User: The target is a Halobacterial output domain-containing protein from Methanocella sp. CWC-04, possibly just one domain of it.

Target sequence: MNMSDEYPESLQEAIEMAKNKLSKMLGAPQNTLAVISSEEITWPDTSLGMPEPGKSYAQMLVEGYRIVLSFGDKKYEFHIGNGMVKMD

Starting nanobody: EVQLVESGGGLVQAGGSLRLSCAASGFTSGIVKPTWYRQAPGKEREWVAAIYASGLILYADSVKGRFTISRDNSKNTVYLQMNSLKPEDTAVYYCNVRVRIGPGIYQRYWGQGTQVTVSS

Backbone model:
């Protein structure tokens, strides 16, 4: 993951990054997506709260964002930080 | 000395257009992640648009479809084309960039801002 220049620097920017990613994944226009929740968060390590089995993560605090979007009845949770965007 | 100088602001009637420029000078390396912010009187500065290194372009919801961010690397200049302007777009507009200053080290620079006033 590119760590230097590929991350949002504000909550509104993070929201728009999540909308862009979900819109592309679903093939749906961004105006069909709703923001359920958004917050600035400090992640405890570089897994951004989504550790994968068998992987190791740097034990350092990571400033980032948690964004929950909806499309219809489904919710999609995004964890952002350290130049990464992870989706549940 | 690295400098960012915004220009192109002014007074315009609602529905009008302006094109802002942010000229970067004094760089030994290229600018990265050019971003426009704005700040209206009595309000917090808000993000408007950014170009990411990957080529991804993002806009604040309030300007989508009306504003276009672009860059000209040969002139080391960033632009913001603002169409269909509304009185709520009235603000000082700032450009912000990152510049590499060492191995893996970047520093952000701000311009002085340019005033945009949209009259009803």
């Amino acid at each position: 993951m590119n760590m230097s220049d590929e991350y949002p620097e504000s909550l509104q920017e993070a929201i728009e990054m999540a909308k862009n990613k979900l819109s592309k994944m679903l093939g749906a226009p961004q105006n069909t997506l709703a923001v359920i929740s958004s917050e600035e968060i400090t992640w405890p390590d570089t897994s951004l709260g989504m550790p994968e089995p068998g992987k190791s993560y740097a034990q350092m605090l990571v400033e980032g964002y948690r964004i929950v979007l909806s499309f219809g009845d489904k919710k999609y949770e995004f964890h952002i930080g350290n130049g990464m965007v992870k989706m549940d | 000395e690295v400098q960012l100088v915004e220009s192109g602001g002014g007074l315009v009637q609602a529905g009008g257009s302006l094109r802002l420029s942010c000229a970067a000078s004094g760089f030994t390396s290229g600018i990265v992640k050019p971003t426009w912010y704005r700040q209206a009187p009595g309000k917090e500065r808000e993000w408007v648009a950014a170009i990411y290194a990957s080529g991804l372009i993002l806009y604040a919801d309030s300007v989508k479809g009306r504003f276009t961010i672009s860059r000209d690397n040969s002139k080391n200049t960033v632009y913001l084309q603002m169409n269909s302007l509304k009185p709520e777009d009235t603000a000082v507009y700032y450009c912000n960039v990152r510049v590499r200053i060492g191995p893996g080290i970047y520093q952000r620079y701000w311009g002085q801002g340019t005033q945009v006033t949209v009259s009803s």

How does the nanobody sit?

Model: All structures and outcomes here are model predictions, not assay measurements. With each chain numbered sequentially, the binder covers an acidic target loop, Ser4 to Ser10, and the adjoining helix.

In CDR1, Lys33 forms salt bridges with target Glu9 and Glu13. In CDR2, Tyr52 hydrogen-bonds to target Glu13 and rests against Glu6 and Met17. CDR3's Arg98 and Arg108 pair with target Asp5 and Glu9, respectively. The binder's Trp47, Leu58 and Lys64 lie along the helix.

User: What happens with Y52I and Y106F?

Model: Predicted binding is far weaker, so the start remains the running best. The candidate has no reliable pose. Isoleucine lacks the ring and hydroxyl that binder Tyr52 sets against the target, whereas CDR3's Tyr106 only grazes Ser4 and Asp5. That makes Y52I the likelier cause, though the mutations come together.

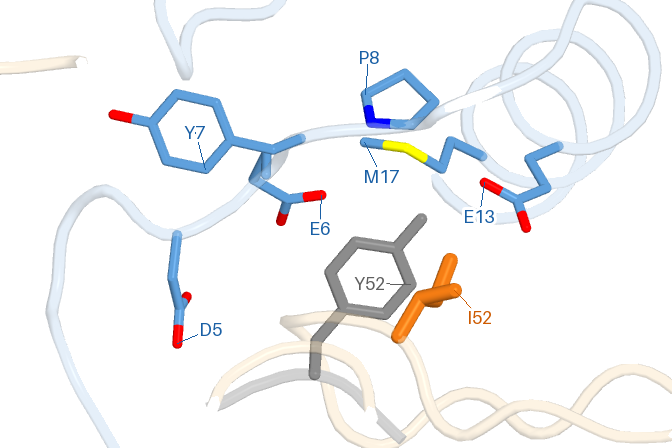
Y52I near target Glu6, Glu13 and Met17, with the old side chain gray, the new one orange and target residues blue. Dashes in these pictures mark polar contacts in a single prediction; the text goes by what most predictions agree on, which may be fewer bonds.

User: And S54Y with L56F, in CDR2?

Model: They are predicted to weaken binding greatly and are dropped. Binder Ser54 skims target Glu6, and Leu56 skims Met17 and Asn20. Two aromatic rings may crowd this edge, but without a dependable pose that is a guess.

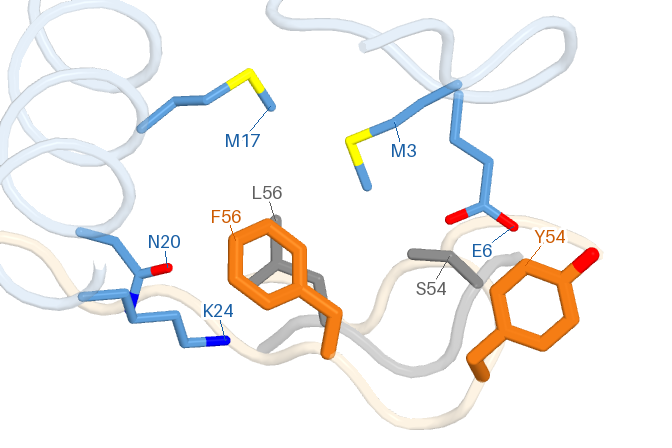
S54Y and L56F with target Glu6, Met17 and Asn20.

User: How about V32T and Q107R?

Model: This candidate scores above the start and becomes the running best. In CDR1, Thr32 keeps valine's packing on target Asp5 and adds a hydrogen bond. CDR3 position 107 makes no lasting contact either way, although arginine's charge may suit an acidic target. Neither mutation can take sole credit.

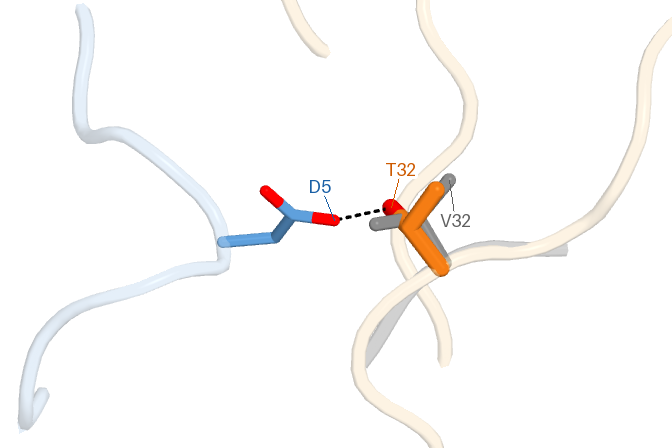
V32T beside target Asp5.

User: What does T32S do?

Model: Predicted binding is about the same, and Thr32 stays. Serine loses the hydrogen bond and most of the packing with target Asp5, suggesting that those contacts contribute little.

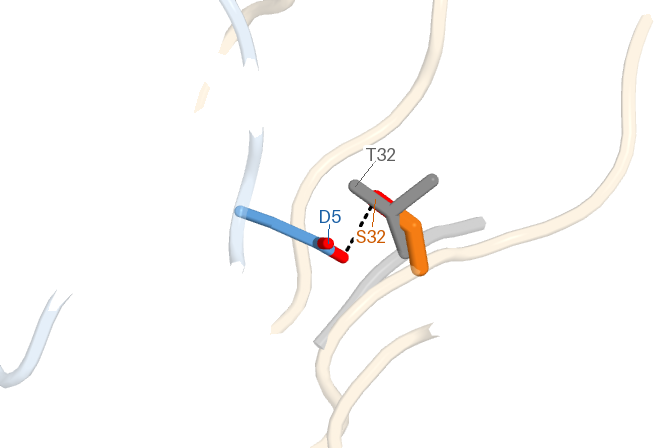
T32S beside target Asp5.

User: What about A50R with Y59S?

Model: The pair is expected to hurt and is set aside. In CDR2, Ala50 hardly reaches target Glu13, while Arg50 bridges to both Glu9 and Glu13. However, binder Lys33 loses its own bridge to Glu13, so the two positive side chains may compete. Position 59 brushes target Glu16 before and after, and its share is unknown.

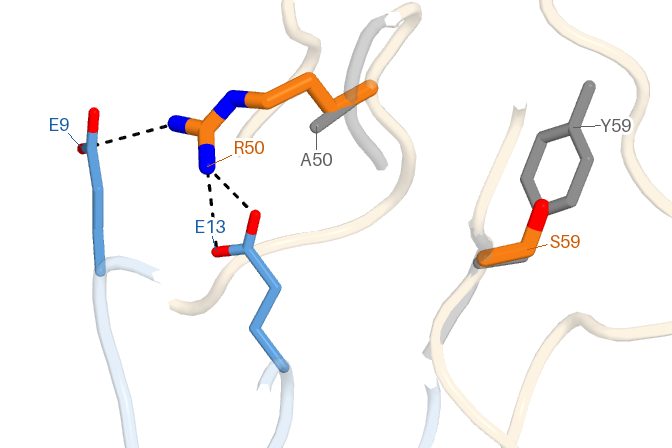
A50R and Y59S with target Glu9 and Glu13.

User: And K33L with S54R?

Model: This scores far below the running best, with no trustworthy pose. Leucine cannot replace binder Lys33's two salt bridges or its hydrogen bond to the target's Tyr7 backbone. Arg54, replacing a serine at the edge of target Glu6, could also contribute.

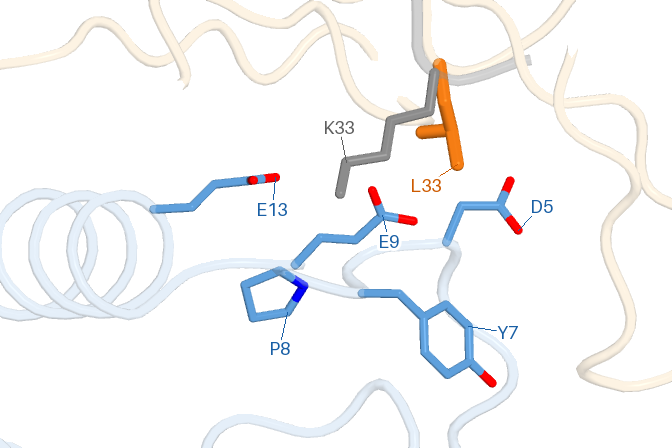
K33L with target Tyr7, Glu9 and Glu13.

User: What does K33I do alone?

Model: It is predicted to weaken binding sharply, so Lys33 stays. Isoleucine merely grazes target Asp5, with the salt bridges and hydrogen bond gone. Binder Arg98 picks up target Glu13 and the Tyr7 backbone, and Arg100 pairs with Asp5, but these apparently cannot substitute for a charge at position 33.

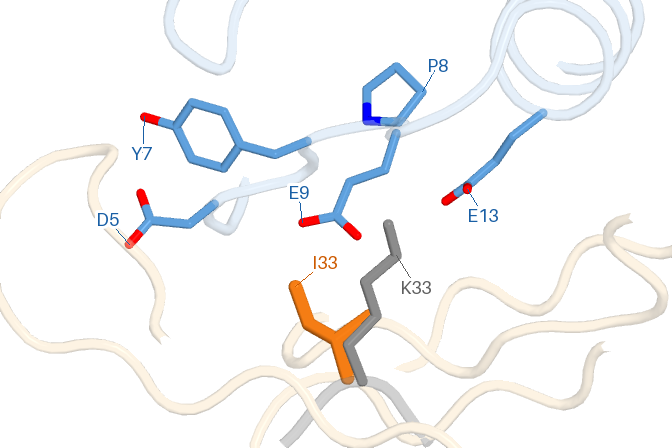
K33I with target Asp5, Tyr7, Glu9 and Glu13.

User: How do Y52K and Y106V fare?

Model: Predicted binding is much weaker, and neither is kept. No convincing pose emerges. Lysine might seem suited to target Glu6 and Glu13, but it lacks binder Tyr52's flat packing surface. Valine replaces only the light contacts of binder Tyr106, so I suspect position 52 more.

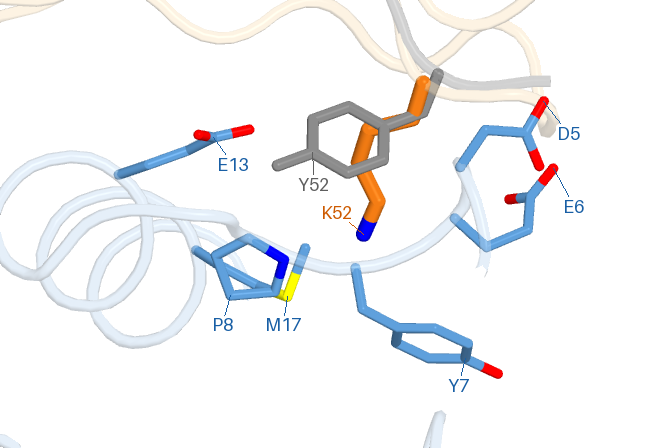
Y52K laid onto the earlier design's pose, with target Glu6, Glu13 and Met17.

User: And Y52F, which keeps the ring?

Model: It scores below the running best and is not adopted. Phe52 packs against target Glu6, Pro8 and Met17 but loses Glu13, which now hydrogen-bonds to binder Trp47. The ring seems enough to preserve a pose, with the hydroxyl adding a useful bond.

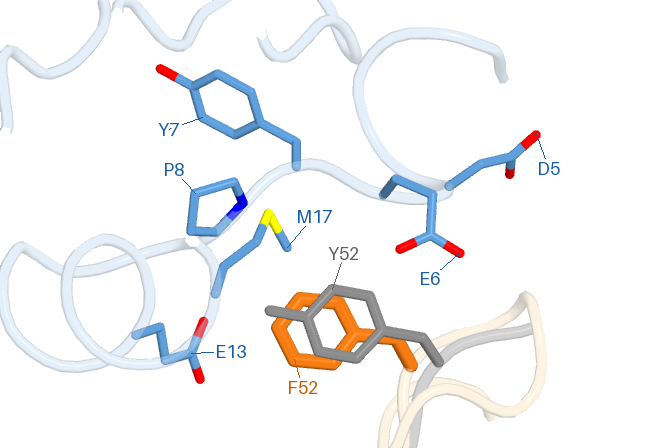
Y52F with target Glu6, Pro8, Glu13 and Met17.

User: What about T32K?

Model: Predicted binding is essentially unchanged, so threonine remains. Lys32 gives up target Asp5 and only brushes Glu6, while binder Lys33 gains packing and a backbone hydrogen bond with Glu6. The added charge finds no salt bridge, despite its acidic neighbours.

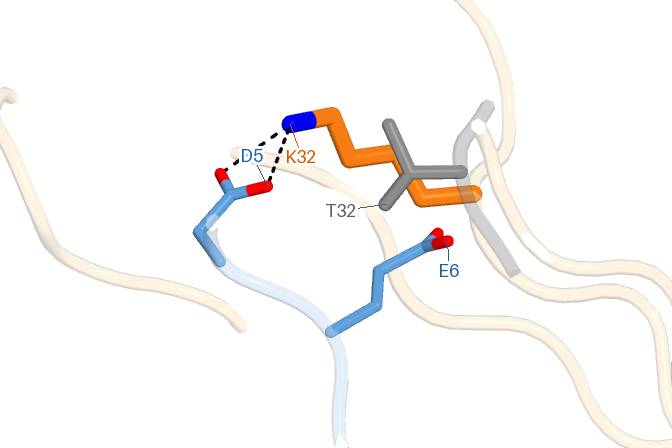
T32K with target Asp5 and Glu6.

User: And A53D with S54K?

Model: Together they are expected to hurt and are left behind. Both original CDR2 residues touch the target loop only lightly in the running best. Lys54 gains packing and a backbone hydrogen bond with target Glu6, but Asp53 puts a negative charge near target Asp5. That repulsion plausibly outweighs the gain.

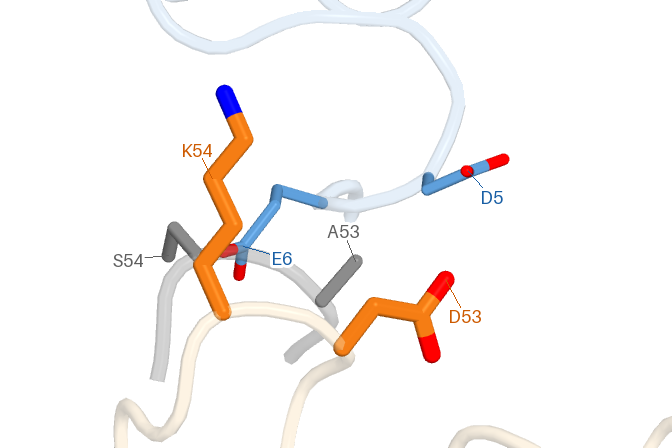
A53D and S54K with target Asp5 and Glu6.

User: What comes of G104S and Y106N in CDR3?

Model: The candidate scores level with the running best, which stands. Ser104 loses glycine's faint contact with target Asn2, and Asn106 skims only Asp5 where tyrosine skims Met3 to Asp5. This part of CDR3 appears to carry little load.

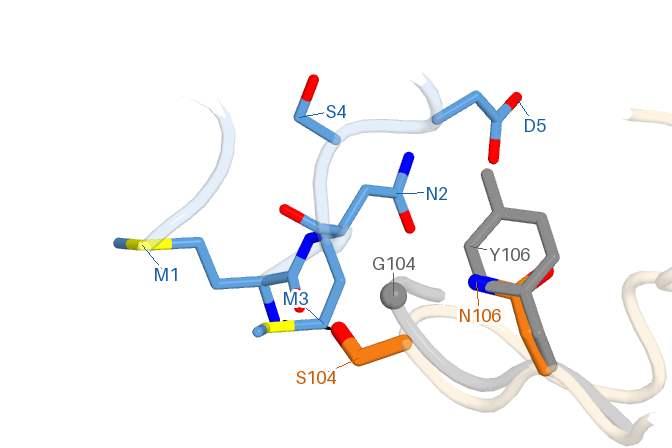
G104S and Y106N near target Met1 to Asp5.

User: And Y59H with Y106W?

Model: They make no appreciable difference to predicted binding and are not kept. His59 brushes target Glu16 as tyrosine does, and Trp106 makes no stable contact. Position 106 thus accepts both small and large residues, adding to the suspicion that position 52 drives the earlier paired losses.

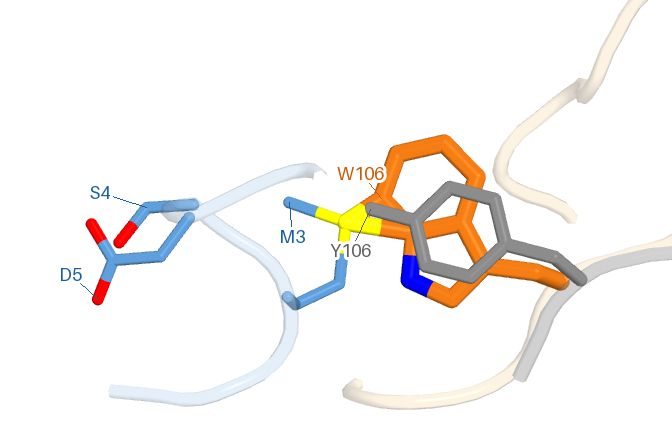
Y106W near target Met3, Ser4 and Asp5.

User: What does K33R do?

Model: It is predicted to weaken binding, so lysine is retained. Arginine keeps the bridge to target Glu13 and hydrogen-bonds to the Asp5 and Tyr7 backbones, but loses Glu9. The setback is smaller than with isoleucine, suggesting that charge matters and that lysine's compact tip fits better between the glutamates.

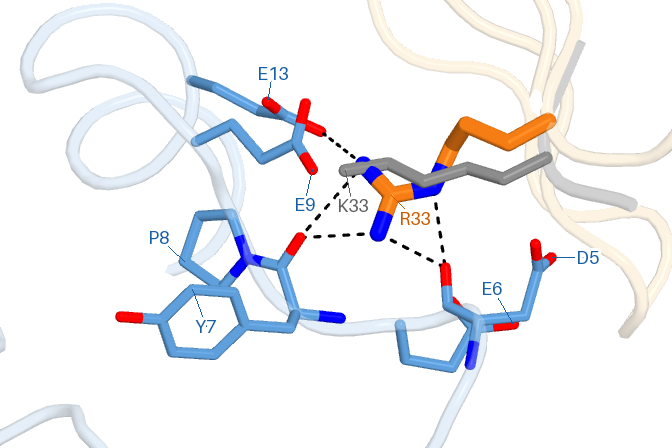
K33R with target Asp5, Tyr7, Glu9 and Glu13.

User: How about Y59L?

Model: Predicted binding is stronger, making this the running best. Leu59, like tyrosine, scarcely meets target Glu16, so its own contacts don't explain the gain. Elsewhere, binder Thr32 and Lys33 settle against target Glu6, while Tyr52 loses packing on Glu13 and Leu58 on Asn20. The effect may be an indirect shift in seating.

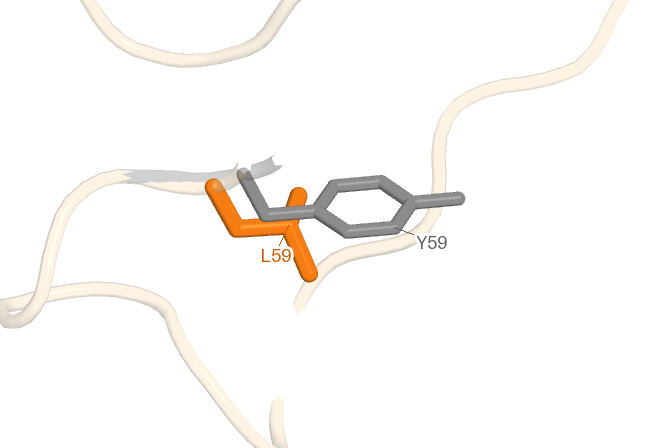
Y59L, with no target residue close enough to be drawn.

User: And T32L with R108K?

Model: The pair is predicted to strengthen binding, and both mutations carry forward. Thr32 by now rests on target Glu6, whereas Leu32 spans Asp5 and Glu6. Lys108 preserves arginine's bridge to target Glu9, and binder Leu56 moves from Met17 to Asn20. Broader packing is a plausible reason, but neither mutation is isolated.

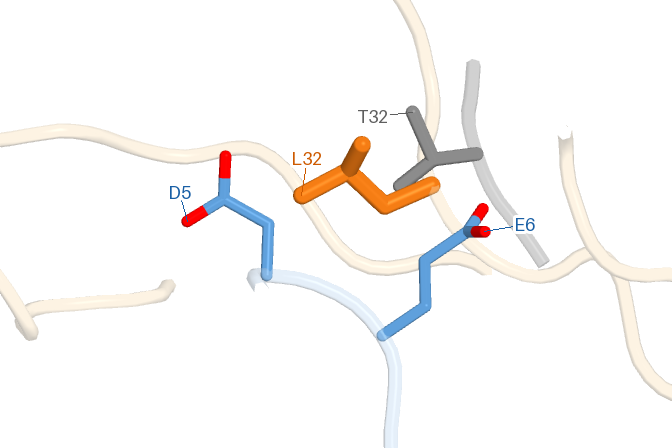
T32L with target Asp5 and Glu6.

User: What about L59M?

Model: It scores on a par with the running best, and leucine stays. Both hydrophobic side chains only skim target Glu16, so little changes at the interface.

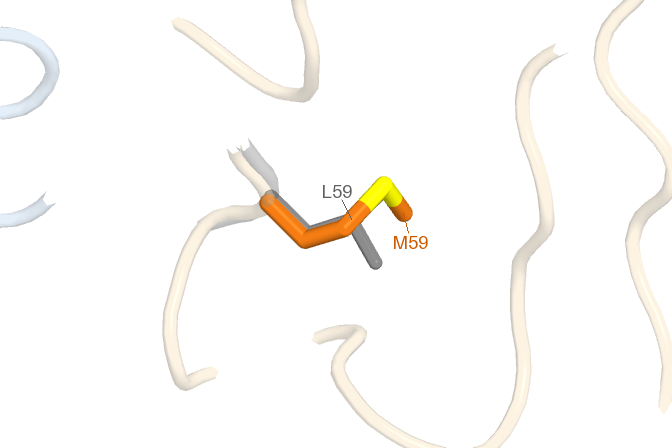
L59M, with no target residue near enough to be drawn.

User: And R98Y?

Model: It is expected to hurt badly and is discarded. Binder Arg98 now hydrogen-bonds to target Tyr7 and the Asp5 backbone, packs against Tyr7 and Glu9, and forms a salt bridge with Glu9. Tyrosine manages backbone hydrogen bonds and packing on Glu9, but loses the bridge and the packing on Tyr7. The missing charge probably matters.

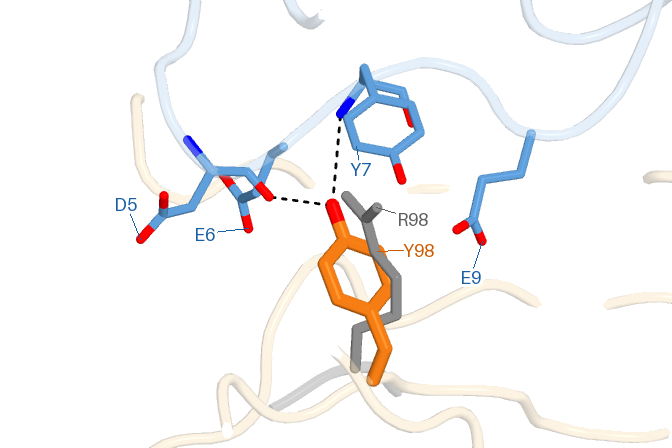
R98Y with target Asp5, Tyr7 and Glu9.

User: How do Y52D and R98K fare?

Model: They score far below the running best, which is unchanged. No credible pose is found. Asp52 removes the binder's ring and would bring negative charge toward target Glu6 and Glu13. Lys98 keeps its charge but has fewer hydrogen-bond donors than arginine. Y52D could suffice for the loss, so lysine's effect remains unclear.

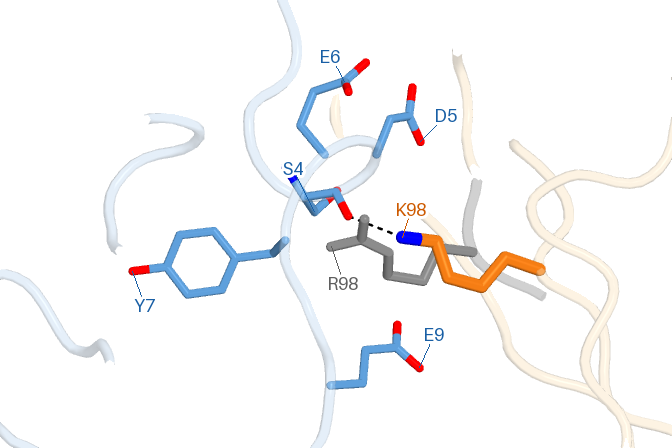
R98K with target Asp5, Tyr7 and Glu9.

User: Which design is best overall, and what does this target want?

Model: The best carries V32L, Y59L, Q107R and R108K. Its predicted binding is far stronger than the start's, with a confidently modelled interface.

Final sequence: EVQLVESGGGLVQAGGSLRLSCAASGFTSGILKPTWYRQAPGKEREWVAAIYASGLILLADSVKGRFTISRDNSKNTVYLQMNSLKPEDTAVYYCNVRVRIGPGIYRKYWGQGTQVTVSS

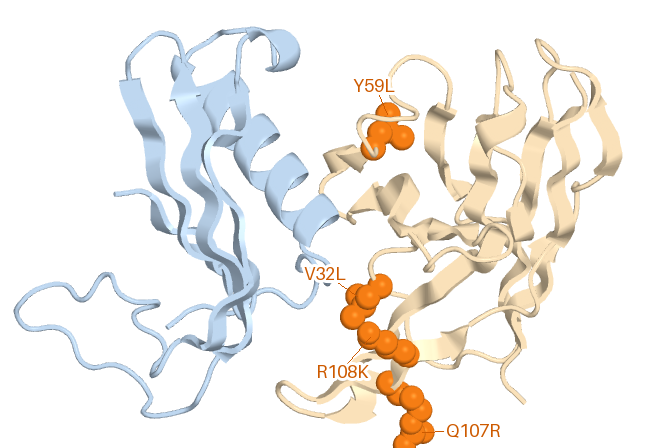
The final complex, with the target pale blue, the binder pale orange and side chains that differ from the start as orange spheres.

The predictions favor three binder anchors: lysine at 33 between target Glu9 and Glu13, tyrosine at 52 packing on Glu6 and Met17 while hydrogen-bonding to Glu13, and arginine at 98 holding Asp5, Tyr7 and Glu9. Binder Arg100 and Lys108 add salt bridges to the acidic loop, while Trp47, Leu58 and Lys64 line the helix, though their importance is not tested separately.

There is more freedom at binder positions 32, 104 and 106. Leucine at 32 belongs to the best combination, and leucine or methionine suits 59.

The predictions argue against removing the charge at 33 or 98, or the ring or hydroxyl at 52. With less certainty, since these come from paired mutations, they also disfavor an acid at 53, aromatics at 54 and 56 together, and an arginine at 50 competing with Lys33. On this acidic surface, positive charge appears to help most where it has the right reach and displaces no existing anchor.